User: How can a nanobody cover a site that combines a partly nonpolar helix face with a strand flanked by acidic side chains? The target is a thioesterase from Actinomycetes.

Target: MYGHLNNTIYYQAMDTAINTWFMSRTGLDPLHDDVIGFCVSSSCQFRAAAGFPEELVVELRSVRIGTTSLAWSPRILRSSDDSLLADGTFVTVFVDSVNRRPVPVPERIRTALEAAFELVPASH

Starting nanobody: QVQLQESGGGSVQAGGSLKLSCAASGRNDPQLVLGWFRQAPGQDREFVATIESLKTGIYADSVKGRFTISRDNAKNTGYLQMNSLKPEDTAVYYCAAFRWEPKNDNYIKLYWGQGTQVTVSS

This is the structural model for those sequences.
């Protein structure tokens, strides 16, 4: 590393924050039996470099919610001054675990999202 | 703040095993995610594994099937069992923690440990 964090660390931090929110804030296990969520796309844009071991903040500010999908818009901020280092888009689709066809976002997950975030309907 | 202390690094022959530990200070937080990153000389720091309180771990493809991440919530400690070690696993291994900020439910802060050296000789 040339004295800065690379794209992989930002991507993993965003992915970890989303998964952490999902598992710990919904308080449920709806994803293990009949319905599973897959990340079907993700992207990350660099805005500025951060040095190691600089402390970072992952912000989960808003989510777009469709019938069978979620689109997260996380940001990486420098902890010391809140400057924007990276932002991304992560899309999760819910599918039946057996036939893998899209199913609606589980109600318990929708309820937790509505309590925590500004939801925006997904465009098609 | 979270302070992280790694232990368990050392030298081993290829094919051998090591177990790393990462003790996290502060209150026991079931939302705390512990993980491991590594950095070989002259390379970027790369993801190895993460684990949330009661869930299975998530792994980088390069270590899947050989490494197992686990945690003991009573001790607020994460573990990385490394089996079938290869020379390319030689790196400084850094513990990482992700924790919700008390003042903002939409913020997760990332903390780093100081690192522990793992050397795998052929």
């Amino acid at each position: 590393m040339y004295g800065h964090l690379n794209n992989t660390i930002y991507y993993q931090a965003m992915d970890t924050a989303i998964n952490t929110w999902f598992m710990s804030r919904t308080g449920l296990d709806p994803l293990h039996d009949d319905v599973i969520g897959f990340c079907v796309s993700s992207s990350c844009q660099f805005r500025a470099a951060a040095g190691f071991p600089e402390e970072l903040v992952v912000e989960l500010r808003s989510v777009r919610i469709g019938t069978t999908s979620l689109a997260w818009s996380p940001r990486i901020l420098r902890s010391s001054d809140d400057s924007l280092l990276a932002d991304g888009t992560f899309v999760t689709v819910f599918v039946d675990s057996v036939n893998r066809r899209p199913v609606p976002v589980p109600e318990r997950i929708r309820t937790a999202l509505e309590a925590a975030f500004e939801l925006v309907p997904a465009s098609h | 703040q979270v302070q992280l202390q790694e232990s368990g690094g050392g030298s081993v022959q290829a094919g051998g095993s090591l177990k790393l530990s990462c003790a996290a200070s502060g209150r026991n937080d079931p939302q705390l995610v512990l993980g491991w990153f590594r950095q070989a000389p002259g390379q970027d720091r790369e993801f190895v594994a993460t684990i949330e309180s009661l869930k299975t771990g998530i792994y980088a493809d390069s270590v899947k099937g050989r490494f197992t991440i686990s945690r003991d919530n009573a001790k607020n400690t994460g573990y990385l069992q490394m089996n079938s070690l290869k020379p390319e696993d030689t790196a400084v291994y850094y513990c990482a923690a992700f924790r919700w900020e008390p003042k903002n439910d939409n913020y997760i802060k990332l903390y780093w440990g100081q690192g522990t050296q793992v050397t795998v000789s052929s």

Reply: It has to balance packing, hydrogen bonding and charge. All structures and outcomes here are computed, with no experimental check. Numbering runs sequentially along each chain, not by an antibody scheme.

User: The first variant edits the binder with Leu32→Asn, Ser53→Phe, Tyr107→Arg and Lys109→Ile. The first two positions lack steady contacts. In CDR3, Tyr107 touches target Val57, Glu59 and Leu77, while Lys109 bonds to target Glu55 and Ser79. What happens?

Reply: Predicted affinity increases, making this the template, the design that receives further edits. The pose shifts, and Arg107 forms a salt bridge with target Glu59, while Phe53 and Ile109 only graze the surface. The charge pair may help, but no edit is isolated.

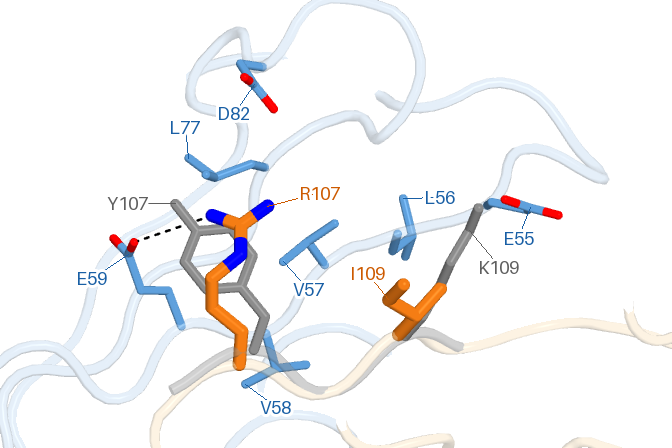
Tyr107→Arg and Lys109→Ile, old side chains gray and new orange, with target residues including Glu55 and Glu59 in blue. Only one of the repeated predictions is pictured each time, with dashes for its possible hydrogen bonds; some don't hold up in repeat predictions, and the text doesn't count them.

User: What about Leu54→Ile with Asn106→Thr? Leu54 has no lasting contact; Asn106 pairs its backbone with target Leu60 and touches Phe117.

Reply: A predicted gain, so both are kept. Thr106 preserves those contacts, Ile54 brushes target Met23 and Leu31, and binder Arg99 gains a salt bridge to target Glu55. The benefit may be indirect.

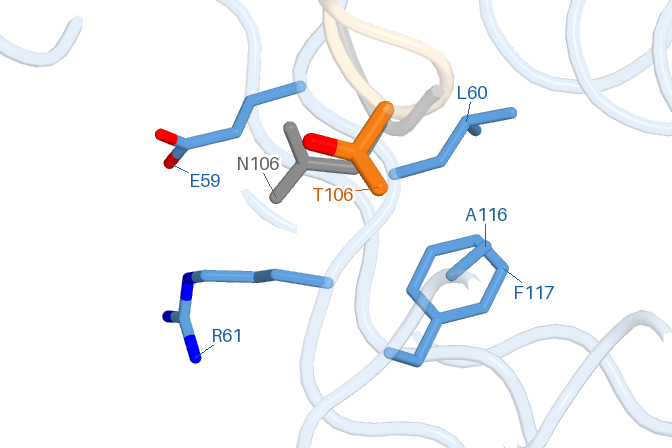
Asn106→Thr beside target Leu60 and Phe117.

User: And Leu110→Trp? This leucine rests against target Leu56, their backbones hydrogen-bonded.

Reply: It is predicted to impair binding. Trp110 additionally reaches target Ile9 and Ala13, but binder Arg99 and Ile109 lose target Glu55. The bulky ring probably displaces its neighbours.

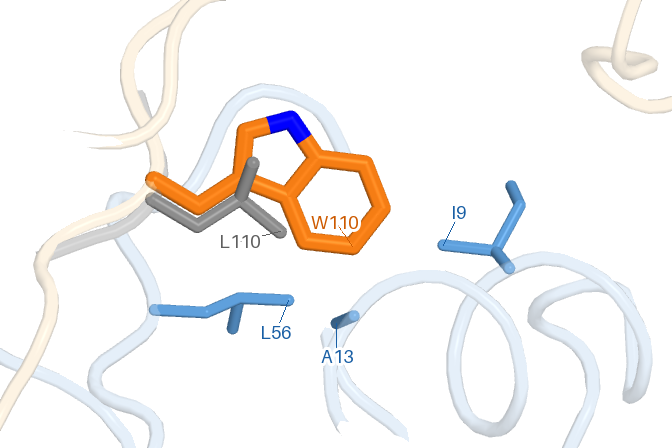
Leu110→Trp with target Ile9, Ala13 and Leu56.

User: How do Ile109→Leu and Leu110→Ile fare? The old residues touch target Glu55 and Leu56, respectively.

Reply: The calculation disfavors them. Leu109 meets target Val57 and Ile110 meets target Ala13 and Val58, but the binder shifts, shedding framework contacts with target Thr8 and Ile9. Branching seems to matter even at equal size.

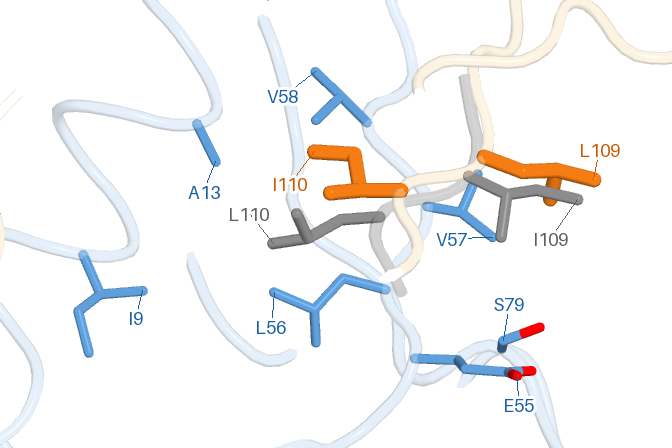
Ile109→Leu and Leu110→Ile near target Ala13, Val57 and Val58.

User: Consider Gln31→Gly, Phe53→Trp, Ile54→Val and Arg107→Tyr. Gln31 has no steady partner, Phe53 and Ile54 lie by target Met23, and Arg107 now pairs with target Glu59 and Asp82.

Reply: The predicted loss is large. No reliable pose emerges, so contacts cannot explain it, though removing the positive charge may contribute.

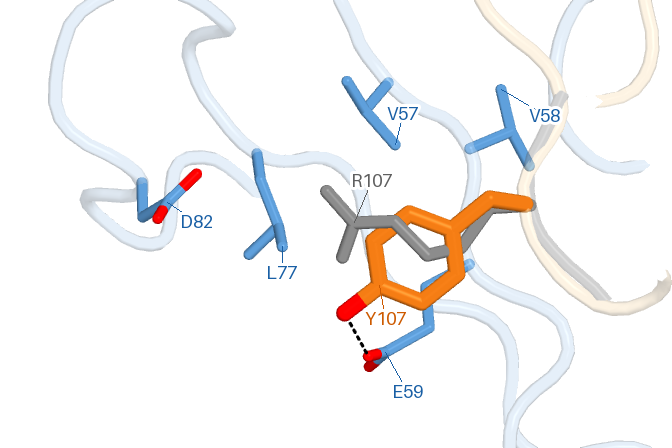
Arg107→Tyr with target Val57, Glu59 and Asp82.

User: What of Leu34→Phe, Phe98→His, Arg99→Lys and Leu110→Pro? Leu34 and Phe98 touch target Thr16, Arg99 pairs with target Glu55, and Leu110 bonds to target Leu56.

Reply: Predicted affinity decreases sharply. The binder docks differently, with His98 and Pro110 around target Pro53. Proline has no backbone NH to donate, which plausibly breaks the strand pairing, although the other edits may share responsibility.

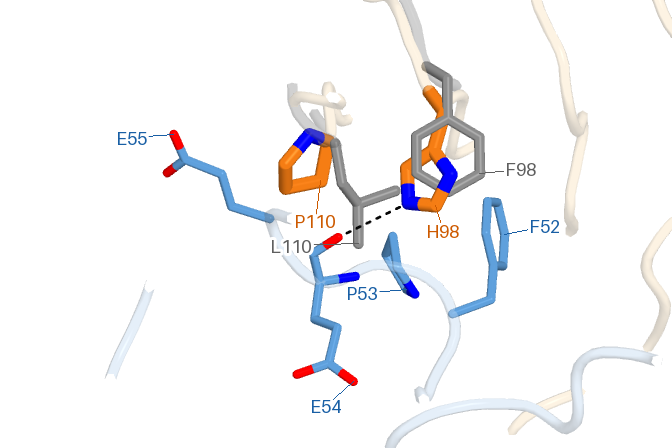
Phe98→His and Leu110→Pro near target Phe52 through Glu55, with the old binder laid onto the new pose.

User: And Phe53→Tyr alone, in CDR2, where the ring leans on target Met23?

Reply: It is predicted to be tolerated, with no clear change, so the template keeps Phe53. Tyrosine makes the same contact, its hydroxyl apparently adding little.

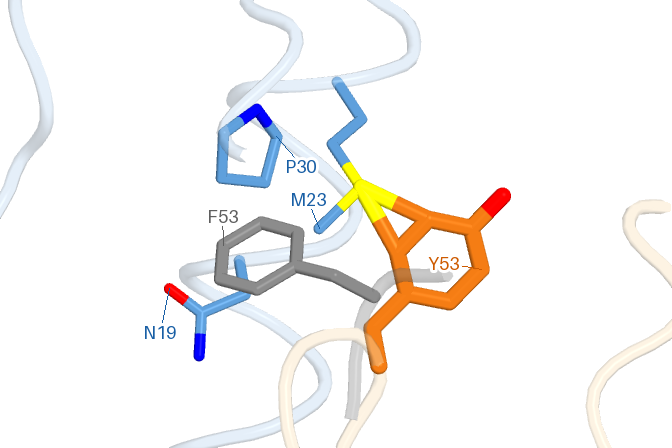
Phe53→Tyr beside target Asn19, Met23 and Pro30.

User: How about Leu34→Glu with Phe98→Tyr? Both old residues contact target Thr16, and Phe98 also meets target Ala13.

Reply: Predicted binding is about the same, and neither is adopted. Tyr98 retains the ring's contacts while Glu34 finds no steady partner, suggesting that Leu34's contact is dispensable in this template.

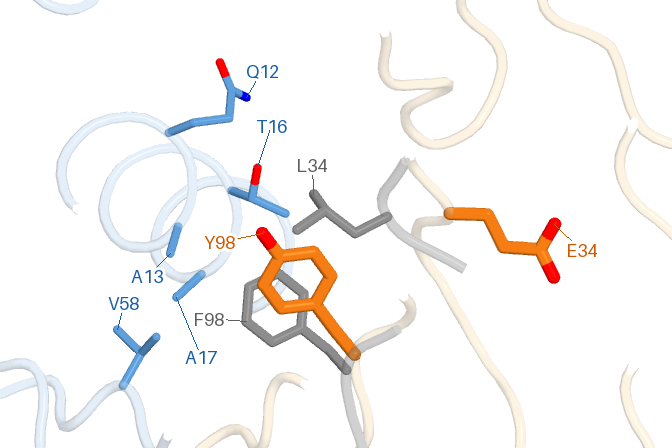
Leu34→Glu and Phe98→Tyr near target Ala13 and Thr16.

User: What do Arg107→His and Tyr111→Arg do? Arg107 bridges to target Glu59 and Asp82; Tyr111 lies against target Glu55.

Reply: They are predicted to be damaging. His107 lacks those bridges, and Arg111 pairs with Glu55 while binder Arg99 lets go. The new charge pair may merely replace an existing one.

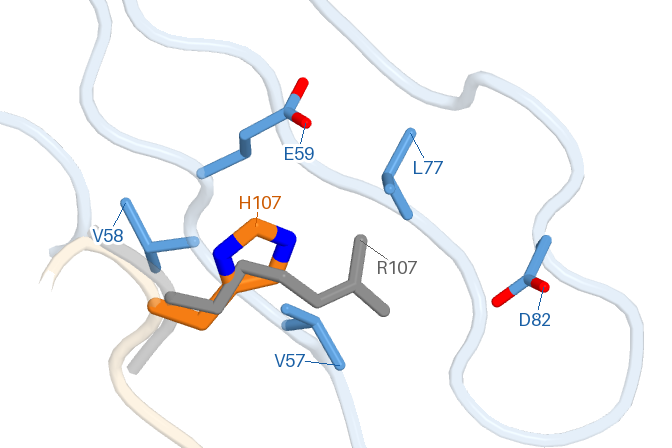
Arg107→His with target Val57, Glu59 and Asp82.

User: And Ile54→Arg with Ile108→Phe? Ile54 skims target Met23 and Leu31; Ile108 touches target Ala17 and pairs with the backbone of target Val58.

Reply: This variant is predicted to improve binding and becomes the template. Arg54 hydrogen-bonds to Met23's backbone. Phe108 keeps the old contacts and adds target Thr16 and Thr20, probably filling the space between helix and strand better.

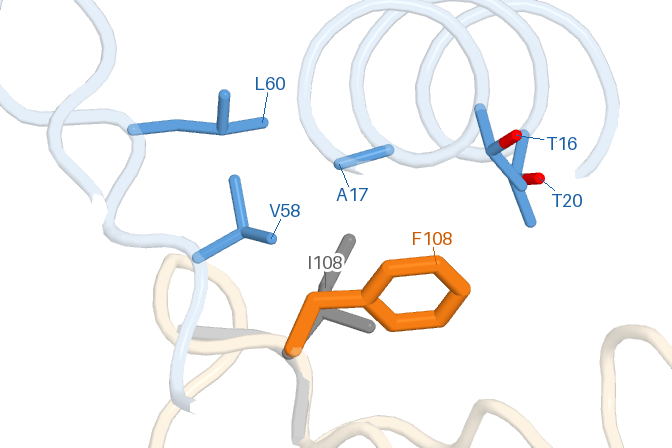
Ile108→Phe among target Thr16, Ala17, Thr20 and Val58.

User: In CDR1, what about Asn32→Gly and Val33→Leu? Asn32 grazes target Thr20, and Val33 covers target Thr16 and Thr20.

Reply: A predicted loss. Leu33 retains only Thr16, which Gly32 just reaches, and binder Gln31 takes over at Thr20. Glycine may loosen the loop, but the contacts give no clear cause.

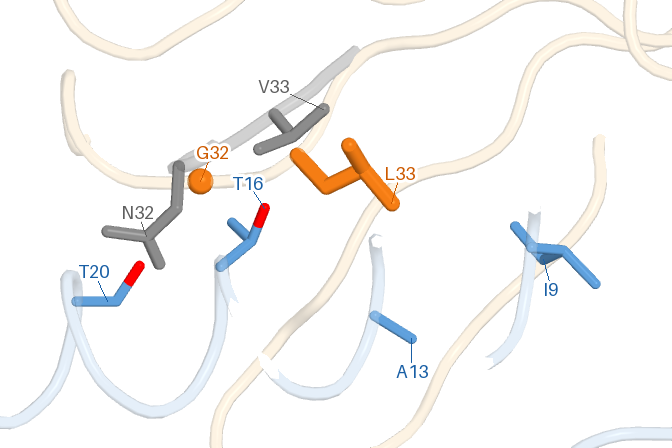
Asn32→Gly and Val33→Leu near target Thr16 and Thr20, with the old binder laid onto the new pose.

User: What does Phe108→Ile do alone? The ring spans target Thr16, Ala17 and Thr20.

Reply: Predicted affinity decreases. Isoleucine keeps Ala17 and the backbone bond but loses both threonines. Since binder Arg54 stays, this isolates a contribution from Phe108, likely its broader packing.

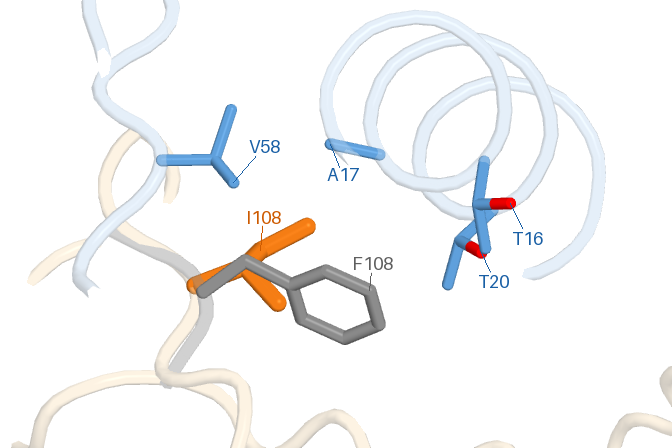
Phe108→Ile with target Thr16, Ala17, Thr20 and Val58.

User: And Phe98→Leu, where the ring sits on target Ala13 and Thr16?

Reply: The calculation favors it, and it joins the template. Leu98 contacts target Thr16, Ala17 and Val58. Binder Asn32 and Phe53 now reach Thr16 too, and Asn32 hydrogen-bonds to target Thr20. The smaller side chain may let the loops settle closer.

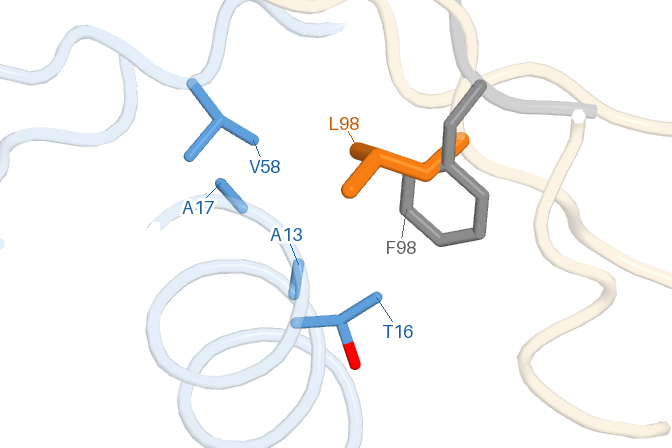
Phe98→Leu among target Ala13, Thr16, Ala17 and Val58.

User: How do Phe53→Leu and Tyr111→Trp fare? Phe53 now covers target Thr16, Asn19 and Met23; Tyr111 touches target Glu55.

Reply: They are predicted to impair binding severely. Trp111 keeps Glu55, but Leu53 disengages, the pose shifts and binder Asn32 loses its hold on the helix. Position 53 may need a ring's reach.

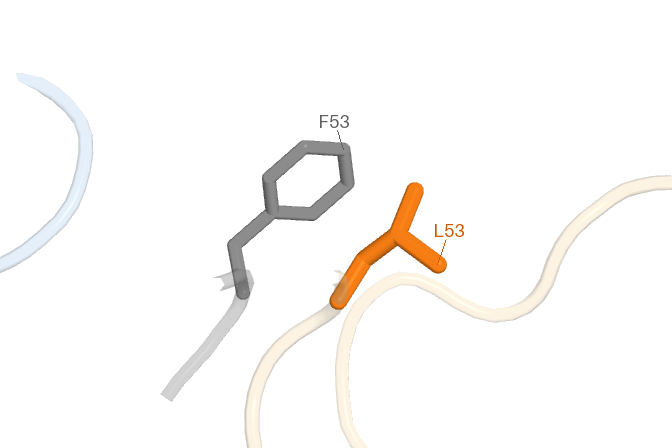
Phe53→Leu, with the old binder laid onto the new pose and no target residue close enough to draw.

User: What about Ile58→Glu and Asp105→Ser? Ile58 lightly touches target Gln12, and Asp105 forms a salt bridge with target Arg25.

Reply: The pair is disfavored by the calculation. Glu58 has no stable contact; Ser105 keeps a backbone bond to target Trp21 but loses Arg25. That missing charge pair is a likely cost.

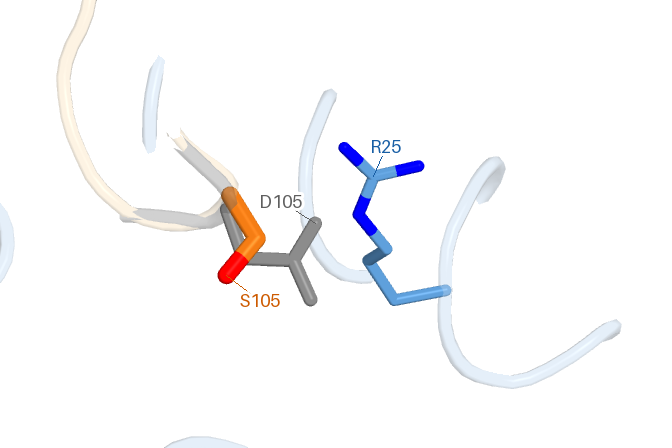
Asp105→Ser beside target Arg25.

User: And Phe53→Gln with Trp100→Tyr? Phe53 lies along the target helix, as does Trp100, over target Thr20, Trp21, Ser24 and Arg25.

Reply: They bring a predicted loss. Gln53 only brushes target Gln12 and Asp15, while Tyr100 keeps Thr20 and hydrogen-bonds to Ser24. That bond apparently cannot replace the lost packing.

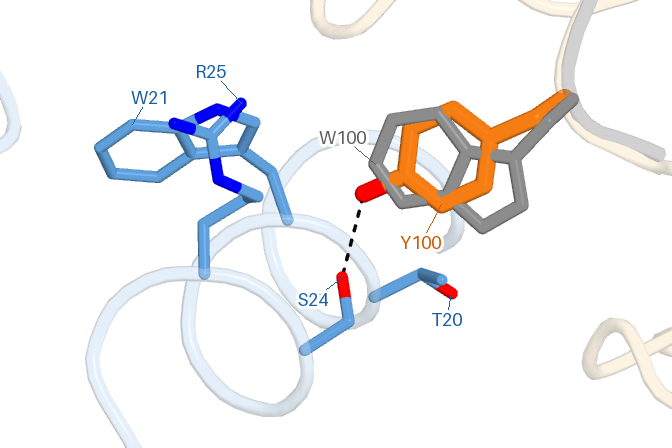
Trp100→Tyr with target Thr20, Trp21, Ser24 and Arg25.

User: What of Thr106→Trp and Leu110→Glu? Their backbones pair with target Leu60 and Leu56, and their side chains touch target Phe117 and Leu56.

Reply: This variant is predicted to be highly damaging. Both backbone bonds survive in a shifted pose, and Trp106 adds target Glu59 and Arg61, but Glu110 loses the packing against Leu56. A carboxylate probably suits that nonpolar spot poorly.

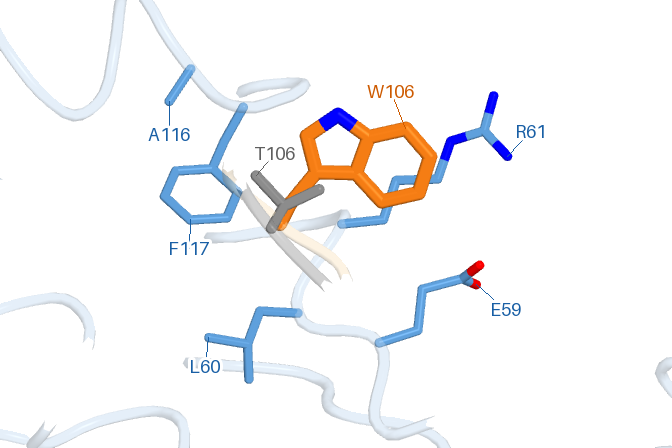
Thr106→Trp near target Glu59, Arg61 and Phe117.

User: Which design comes out best overall?

Reply: The template carrying Asn32, Phe53, Arg54, Leu98, Thr106, Arg107, Phe108 and Ile109. Its predicted binding is far better than the start's, with a confidently modelled interface.

Sequence: QVQLQESGGGSVQAGGSLKLSCAASGRNDPQNVLGWFRQAPGQDREFVATIEFRKTGIYADSVKGRFTISRDNAKNTGYLQMNSLKPEDTAVYYCAALRWEPKNDTRFILYWGQGTQVTVSS

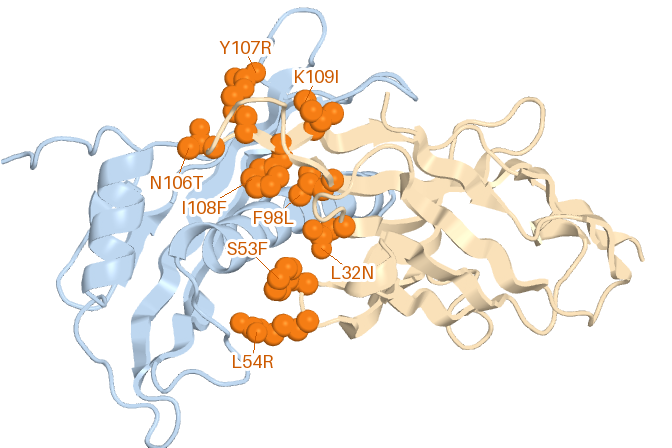
The final complex, target pale blue and binder pale orange, with side chains that differ from the start as orange spheres.

User: So what does this target want from a binder?

Reply: The predictions favor a CDR3 whose backbone at 106, 108 and 110 pairs with target Leu60, Val58 and Leu56. Single edits support fitted hydrophobic side chains: phenylalanine at 108 and leucine at 98 and 110. Binder Tyr94 and Trp112, never edited, cover target Phe52.

Less directly, combined edits favor Phe53 and Trp100 along the helix, with tyrosine tolerated at 53. They also point to complementary charges: binder Arg107, Arg99 and Asp105 facing target Glu59, Glu55 and Arg25. The predictions argue against removing those charge pairs, dropping the ring at 53 or 108, and placing tryptophan, proline or an acid at 110.